Engineer: How does a small helical binder cover a surface where greasy side chains lie among threonine hydroxyls and acidic groups, which are costly to bury without partners? The target is a bacterial Transposase Tn5 dimerisation domain-containing protein.

The target sequence is: MYLIIAWRIQSLTVLGRTTPELPCDAVLDPAEWQAVYVAIHRRPPPVIPPPLPTMLGWIARLGGHLGRKSDGPPGPQALWIGLQRARDLAWGMHLASDLHAHSTS

The starting 73-residue minibinder is: SNLSDKELDETGDKKNASFAKFQKAKAKIVALAAKVKKDPNDKKAIKEYKKTAKYAVRQFLLFTHHFMILANA

Backbone model:
Amino acid sequence: MYLIIAWRIQSLTVLGRTTPELPCDAVLDPAEWQAVYVAIHRRPPPVIPPPLPTMLGWIARLGGHLGRKSDGPPGPQALWIGLQRARDLAWGMHLASDLHAHSTS
Amino acid sequence: SNLSDKELDETGDKKNASFAKFQKAKAKIVALAAKVKKDPNDKKAIKEYKKTAKYAVRQFLLFTHHFMILANA
């Protein structure tokens, strides 16, 4: 289990560094990256997915990385925690949408 | 390791080929990202950008797969 999580974190980090123009939806589900966007910006997600490094920075903020210059780049723990929070947020937004649909019908 | 010398050489060749394909796709992504940024309504460029991005990720994952086989050999 932890090897699969470590591999994903390493892959995202390497892809973001080597291919900064990569759109985040090449590696993230729409539910995940859109939930992060809403949580960080409190705005509807854009039609064109943000670049992967930009999205990884927001995911790291969800995981506790403050992004100050003295902090340096985010570590794997911040990305791992942020990814888990992104999944929980996506699931919670899905449940809220289902509950809203039922209460309006 | 249960891999023969021939199988190790073939895996190394596949690793290098996947990485070379990834590097070529990366160059295309740079050009396509700039094109999409300049004209966000260019649906053809957006489609090619997303297609090239998914291809690049696939080649990167194949590279890591073959790399891990060799590392565990």

Analyst: It uses two helices. The first lies against target L15, T18, T19 and E21, while the second reaches from target S11 and V14 across to P23, D25 and P49. All structures and effects here come from computed models and comparisons between them, with nothing measured.

Engineer: What does Y49L do in the binder's second helix?

Analyst: It is predicted to improve binding and becomes the current lead. Leucine gives up tyrosine's hydrogen bond to the target E21 backbone but still rests on target P23. Binder V36 and I46 now meet target I48, so better packing nearby may repay the lost bond.

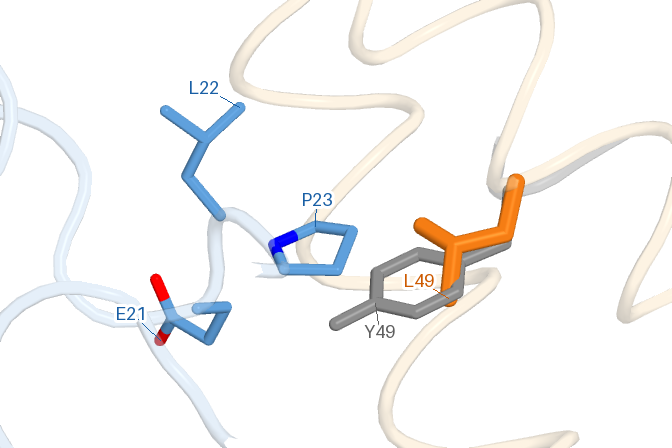
Y49L is shown near target E21, L22 and P23, with the old side chain gray, the new one orange and target residues blue. Each close-up shows one of several predicted models, with close polar atoms joined by dashes; only those that persist from model to model count as bonds in the text.

Engineer: And F22Y, in the first helix?

Analyst: This variant is a far poorer predicted binder. Phenylalanine only grazes target L15, T18 and T19. With tyrosine, the binder cannot be placed reliably, so the contacts offer no explanation.

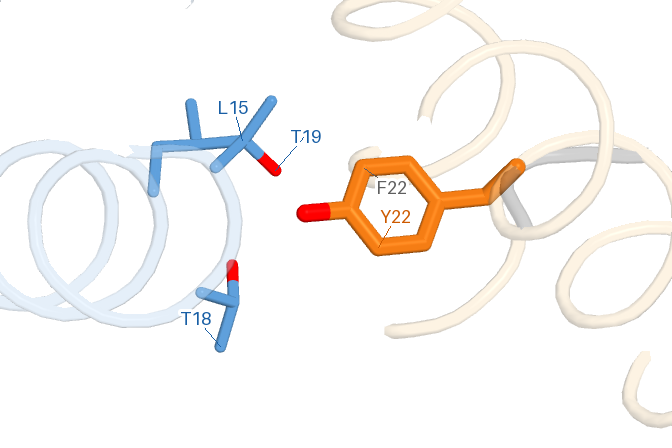
F22Y is laid onto the earlier design's pose beside target L15, T18 and T19.

Engineer: How does I29V fare?

Analyst: It is predicted to bind much worse. Isoleucine sits against target T19, E21 and L22. Valine is a carbon smaller and may fill that space less well, though the variant's placement is too uncertain to tell.

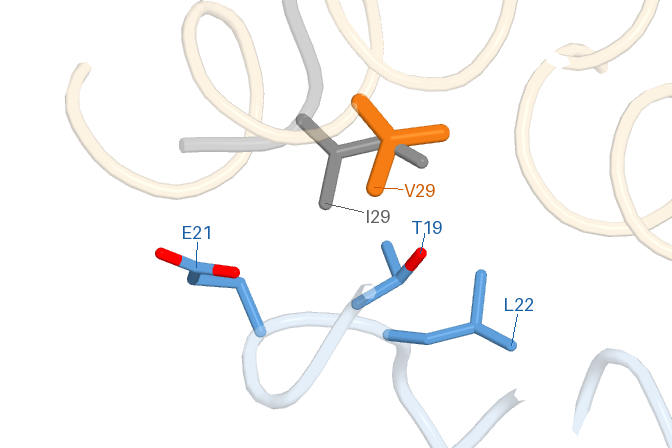
I29V is shown with target T19, E21 and L22.

Engineer: What about F22L?

Analyst: The calculation disfavors it. Of phenylalanine's faint contacts with target L15, T18 and T19, leucine retains only the one with T19, probably because it lacks the ring's reach.

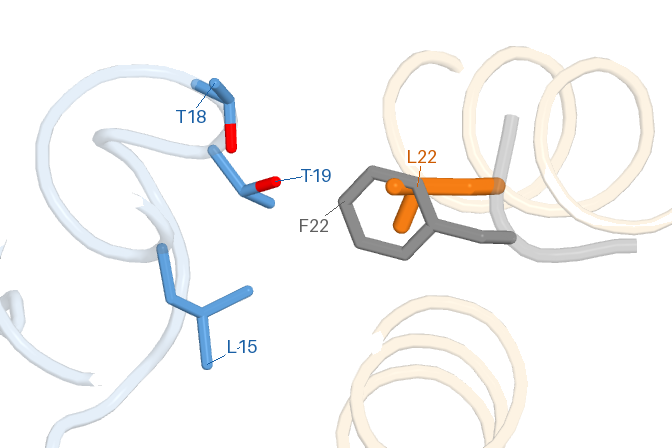
F22L is shown with target L15, T18 and T19.

Engineer: What happens with V30K?

Analyst: It gives a better predicted binder and is carried forward. Both side chains lie against target E21, and binder V57 loses its contact with target L15. A positive charge near the glutamate plausibly helps, although no salt bridge appears.

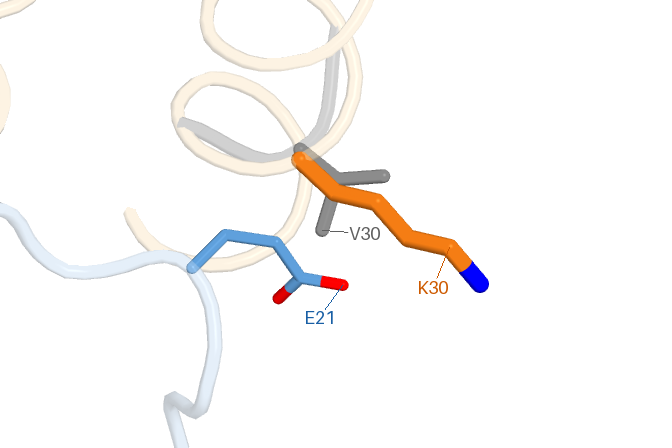
V30K is shown beside target E21.

Engineer: And K50N?

Analyst: It is predicted to impair binding. Lysine only brushes target D25, whereas asparagine hydrogen-bonds to it. That bond may be worth less than the attraction between lysine and an acidic surface, which needs no close contact.

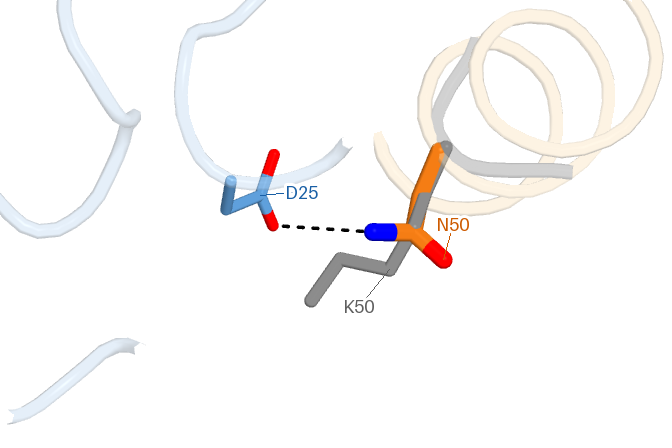
K50N is shown beside target D25.

Engineer: What does A33R do?

Analyst: It is strongly disfavored by the calculation. Arginine keeps alanine's contact with target E21, adds a salt bridge to it and reaches target P51. However, binder I29 loses target T19, and binder M68 loses target W7. The bulky side chain may shift the binder, costing more than the charge pair returns.

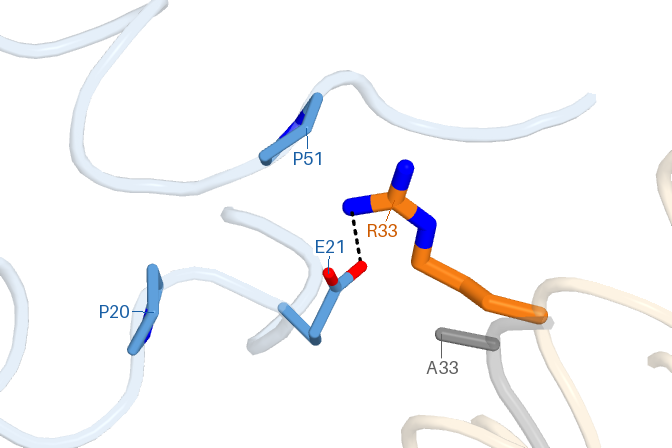
A33R is shown with target P20, E21 and P51.

Engineer: How about V57N?

Analyst: The variant is predicted to bind far worse. Valine nestles against target L22, A26 and V27. No dependable arrangement emerges for asparagine, but its amide would presumably give up water and find few partners among those nonpolar side chains.

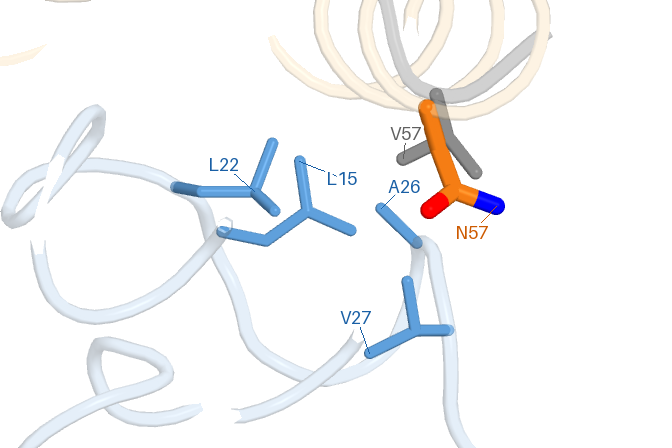
V57N is laid onto the earlier design's pose near target L15, L22, A26 and V27.

Engineer: What if A53L and T64W come together?

Analyst: They make a much poorer predicted binder. In the current lead, A53 rests on target P23 and T64 on target W7, while the variant has no trustworthy placement. Either larger side chain could crowd the interface, and their effects cannot be separated.

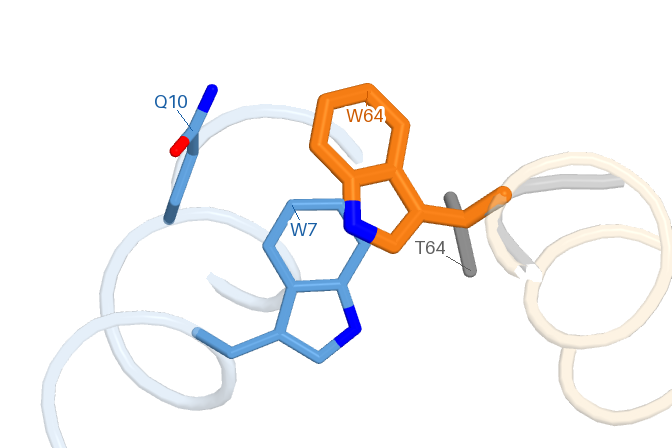
T64W is laid onto the earlier design's pose near target W7 and Q10.

Engineer: What comes of L49A?

Analyst: It is predicted to impair binding severely. Leucine covers target P23, and with alanine the complex is uncertain. A lone methyl group is probably too short to cover the proline ring.

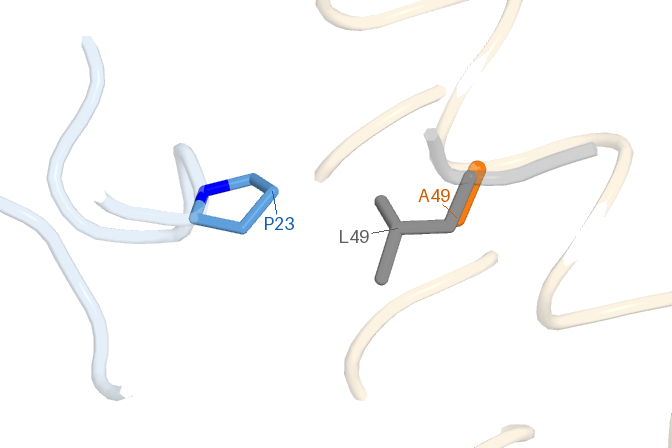
L49A is shown beside target P23.

Engineer: And L49D?

Analyst: The calculation strongly disfavors it. Leucine's packing against target P23 dwindles to a glancing touch with aspartate. A short, charged group seems a poor match for that ring, so the current lead keeps L49.

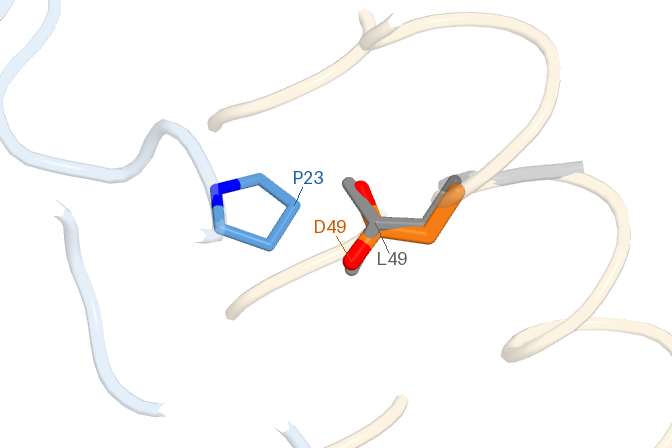
L49D is shown beside target P23.

Engineer: How does K26S fare?

Analyst: It is predicted to bind better and becomes the current lead. Lysine hydrogen-bonds to the target T18 backbone and leans on target T19. Serine keeps the T19 contact and bonds to that residue instead. Binder F22 gains packing against target T18, and binder L61 replaces M68 against target W7. A small polar residue may let the helix settle more snugly.

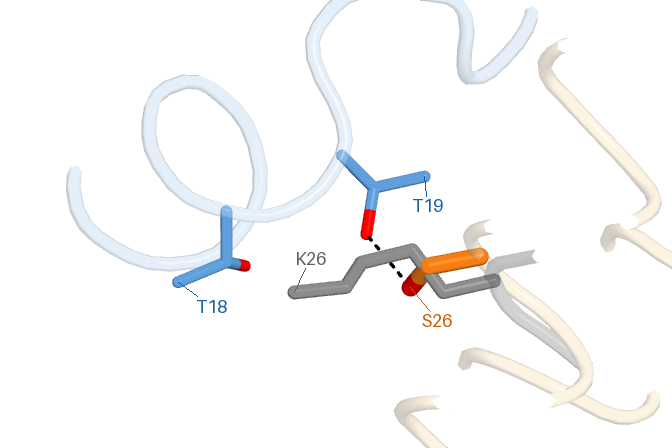
K26S is shown with target T18 and T19.

Engineer: What does I29V do in this background?

Analyst: Predicted binding is essentially unchanged, and the current lead keeps isoleucine. Valine holds target T19 and E21 but loses L22, while binder S26 gains a hydrogen bond to the target T18 backbone. That bond may offset the loss. The same substitution is very costly in the earlier background, so its effect depends on the surrounding residues.

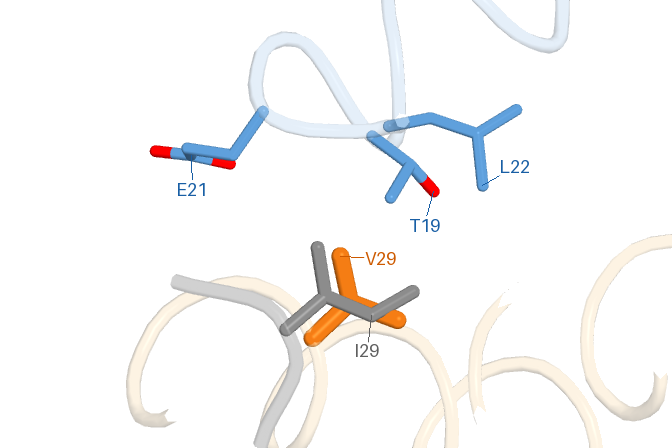
I29V is shown with target T19, E21 and L22.

Engineer: What about F22Y together with L49Y?

Analyst: The pair is favored by the calculation, and both enter the current lead. Y22 keeps phenylalanine's packing against target L15 and T18 and adds hydrogen bonds to target T18 and T19. Y49 still covers target P23 and restores the bond to the target E21 backbone. Elsewhere, binder S26 bonds to the target T18 backbone, binder V36 and K50 meet target I48 and P49 respectively, and binder L61 leaves target W7.

Neither substitution can take the credit alone. Each tyrosine loses its earlier comparison, so they may depend on each other or on binder S26 and K30.

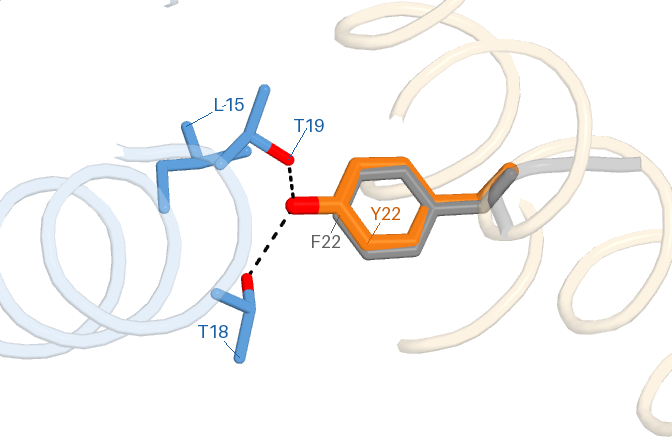
F22Y is shown with target L15, T18 and T19.

Engineer: And S26K with K30A?

Analyst: That variant is a poorer predicted binder. Lysine at 26 keeps the bond to the target T18 backbone and lies against that residue, but loses serine's bond and packing with target T19. Alanine at 30 scarcely reaches target E21, and binder Y22 loses its packing against target L15 and T18. Both crowding at 26 and the missing charge at 30 could contribute.

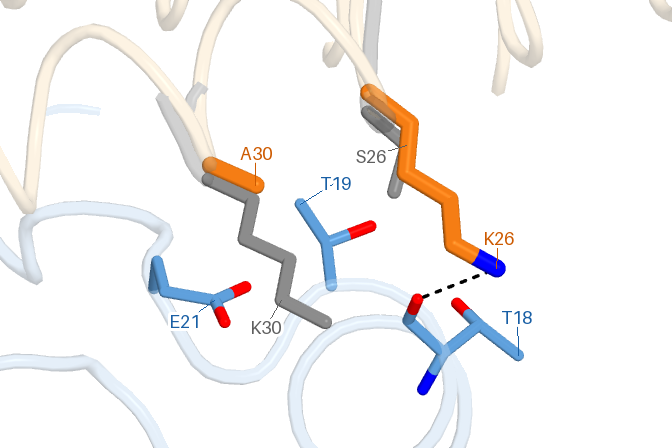
S26K and K30A are shown with target T18, T19 and E21.

Engineer: What happens with S26A and F60L?

Analyst: Together they are predicted to bind far worse. Alanine loses both of serine's hydrogen bonds and only skims target T19. Leucine retains target L15 but gives up phenylalanine's contacts with target S11 and V14. Binder Y22 also loses target L15, and binder T64 loses target W7. Polar and nonpolar contacts disappear together, so neither substitution can be singled out.

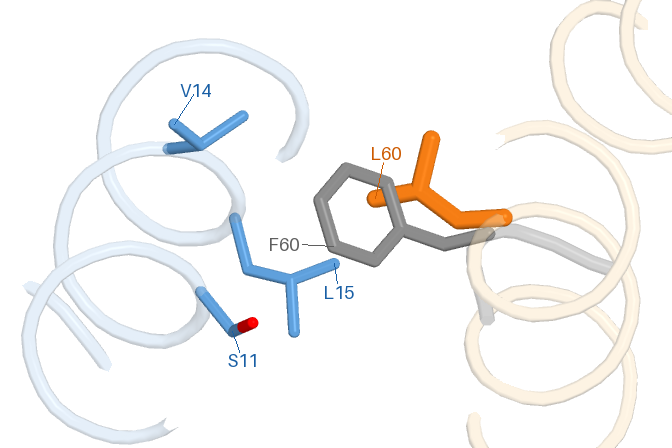
F60L is shown with target S11, V14 and L15.

Engineer: Which design is best overall?

Analyst: The one carrying F22Y, K26S and V30K, with position 49 back at its original tyrosine. It is a far better predicted binder than the start, and its interface is modelled with confidence.

Its sequence is: SNLSDKELDETGDKKNASFAKYQKASAKIKALAAKVKKDPNDKKAIKEYKKTAKYAVRQFLLFTHHFMILANA

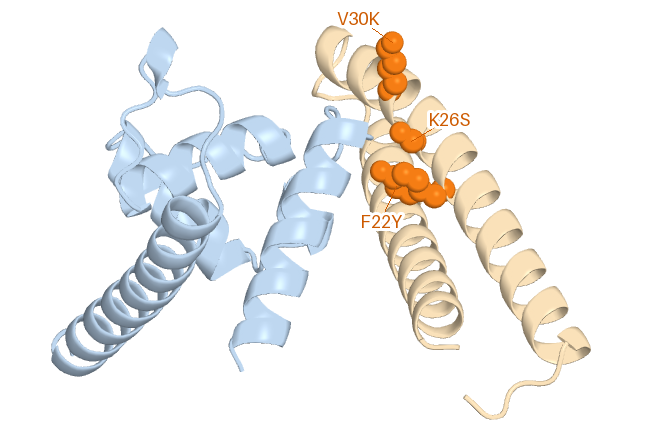
The final complex is shown with the target pale blue, the binder pale orange and side chains that differ from the start as orange spheres.

Engineer: What does this target want from a binder?

Analyst: On the binder's first helix, the predictions favor hydrogen-bonding partners for target T18 and T19: a small serine at 26 and a tyrosine at 22, the latter favored only in the company of S26, K30 and Y49. Around target E21, they favor isoleucine at 29, where valine is tolerated in one background, a positive lysine at 30 and a small alanine at 33.

On the second helix, they favor a substantial leucine or tyrosine at 49 over target P23, lysine at 50 near target D25, and nonpolar valine at 57 against target L22 and V27. Binder F60 spans target S11, V14 and L15, though its importance is never isolated.

The predictions argue against short or acidic residues at 49, asparagine at 50 or 57, leucine at 22, arginine at 33, and enlarging 53 and 64 together. An added hydrogen bond or salt bridge seems to help only when the surrounding packing and charge pairing largely survive.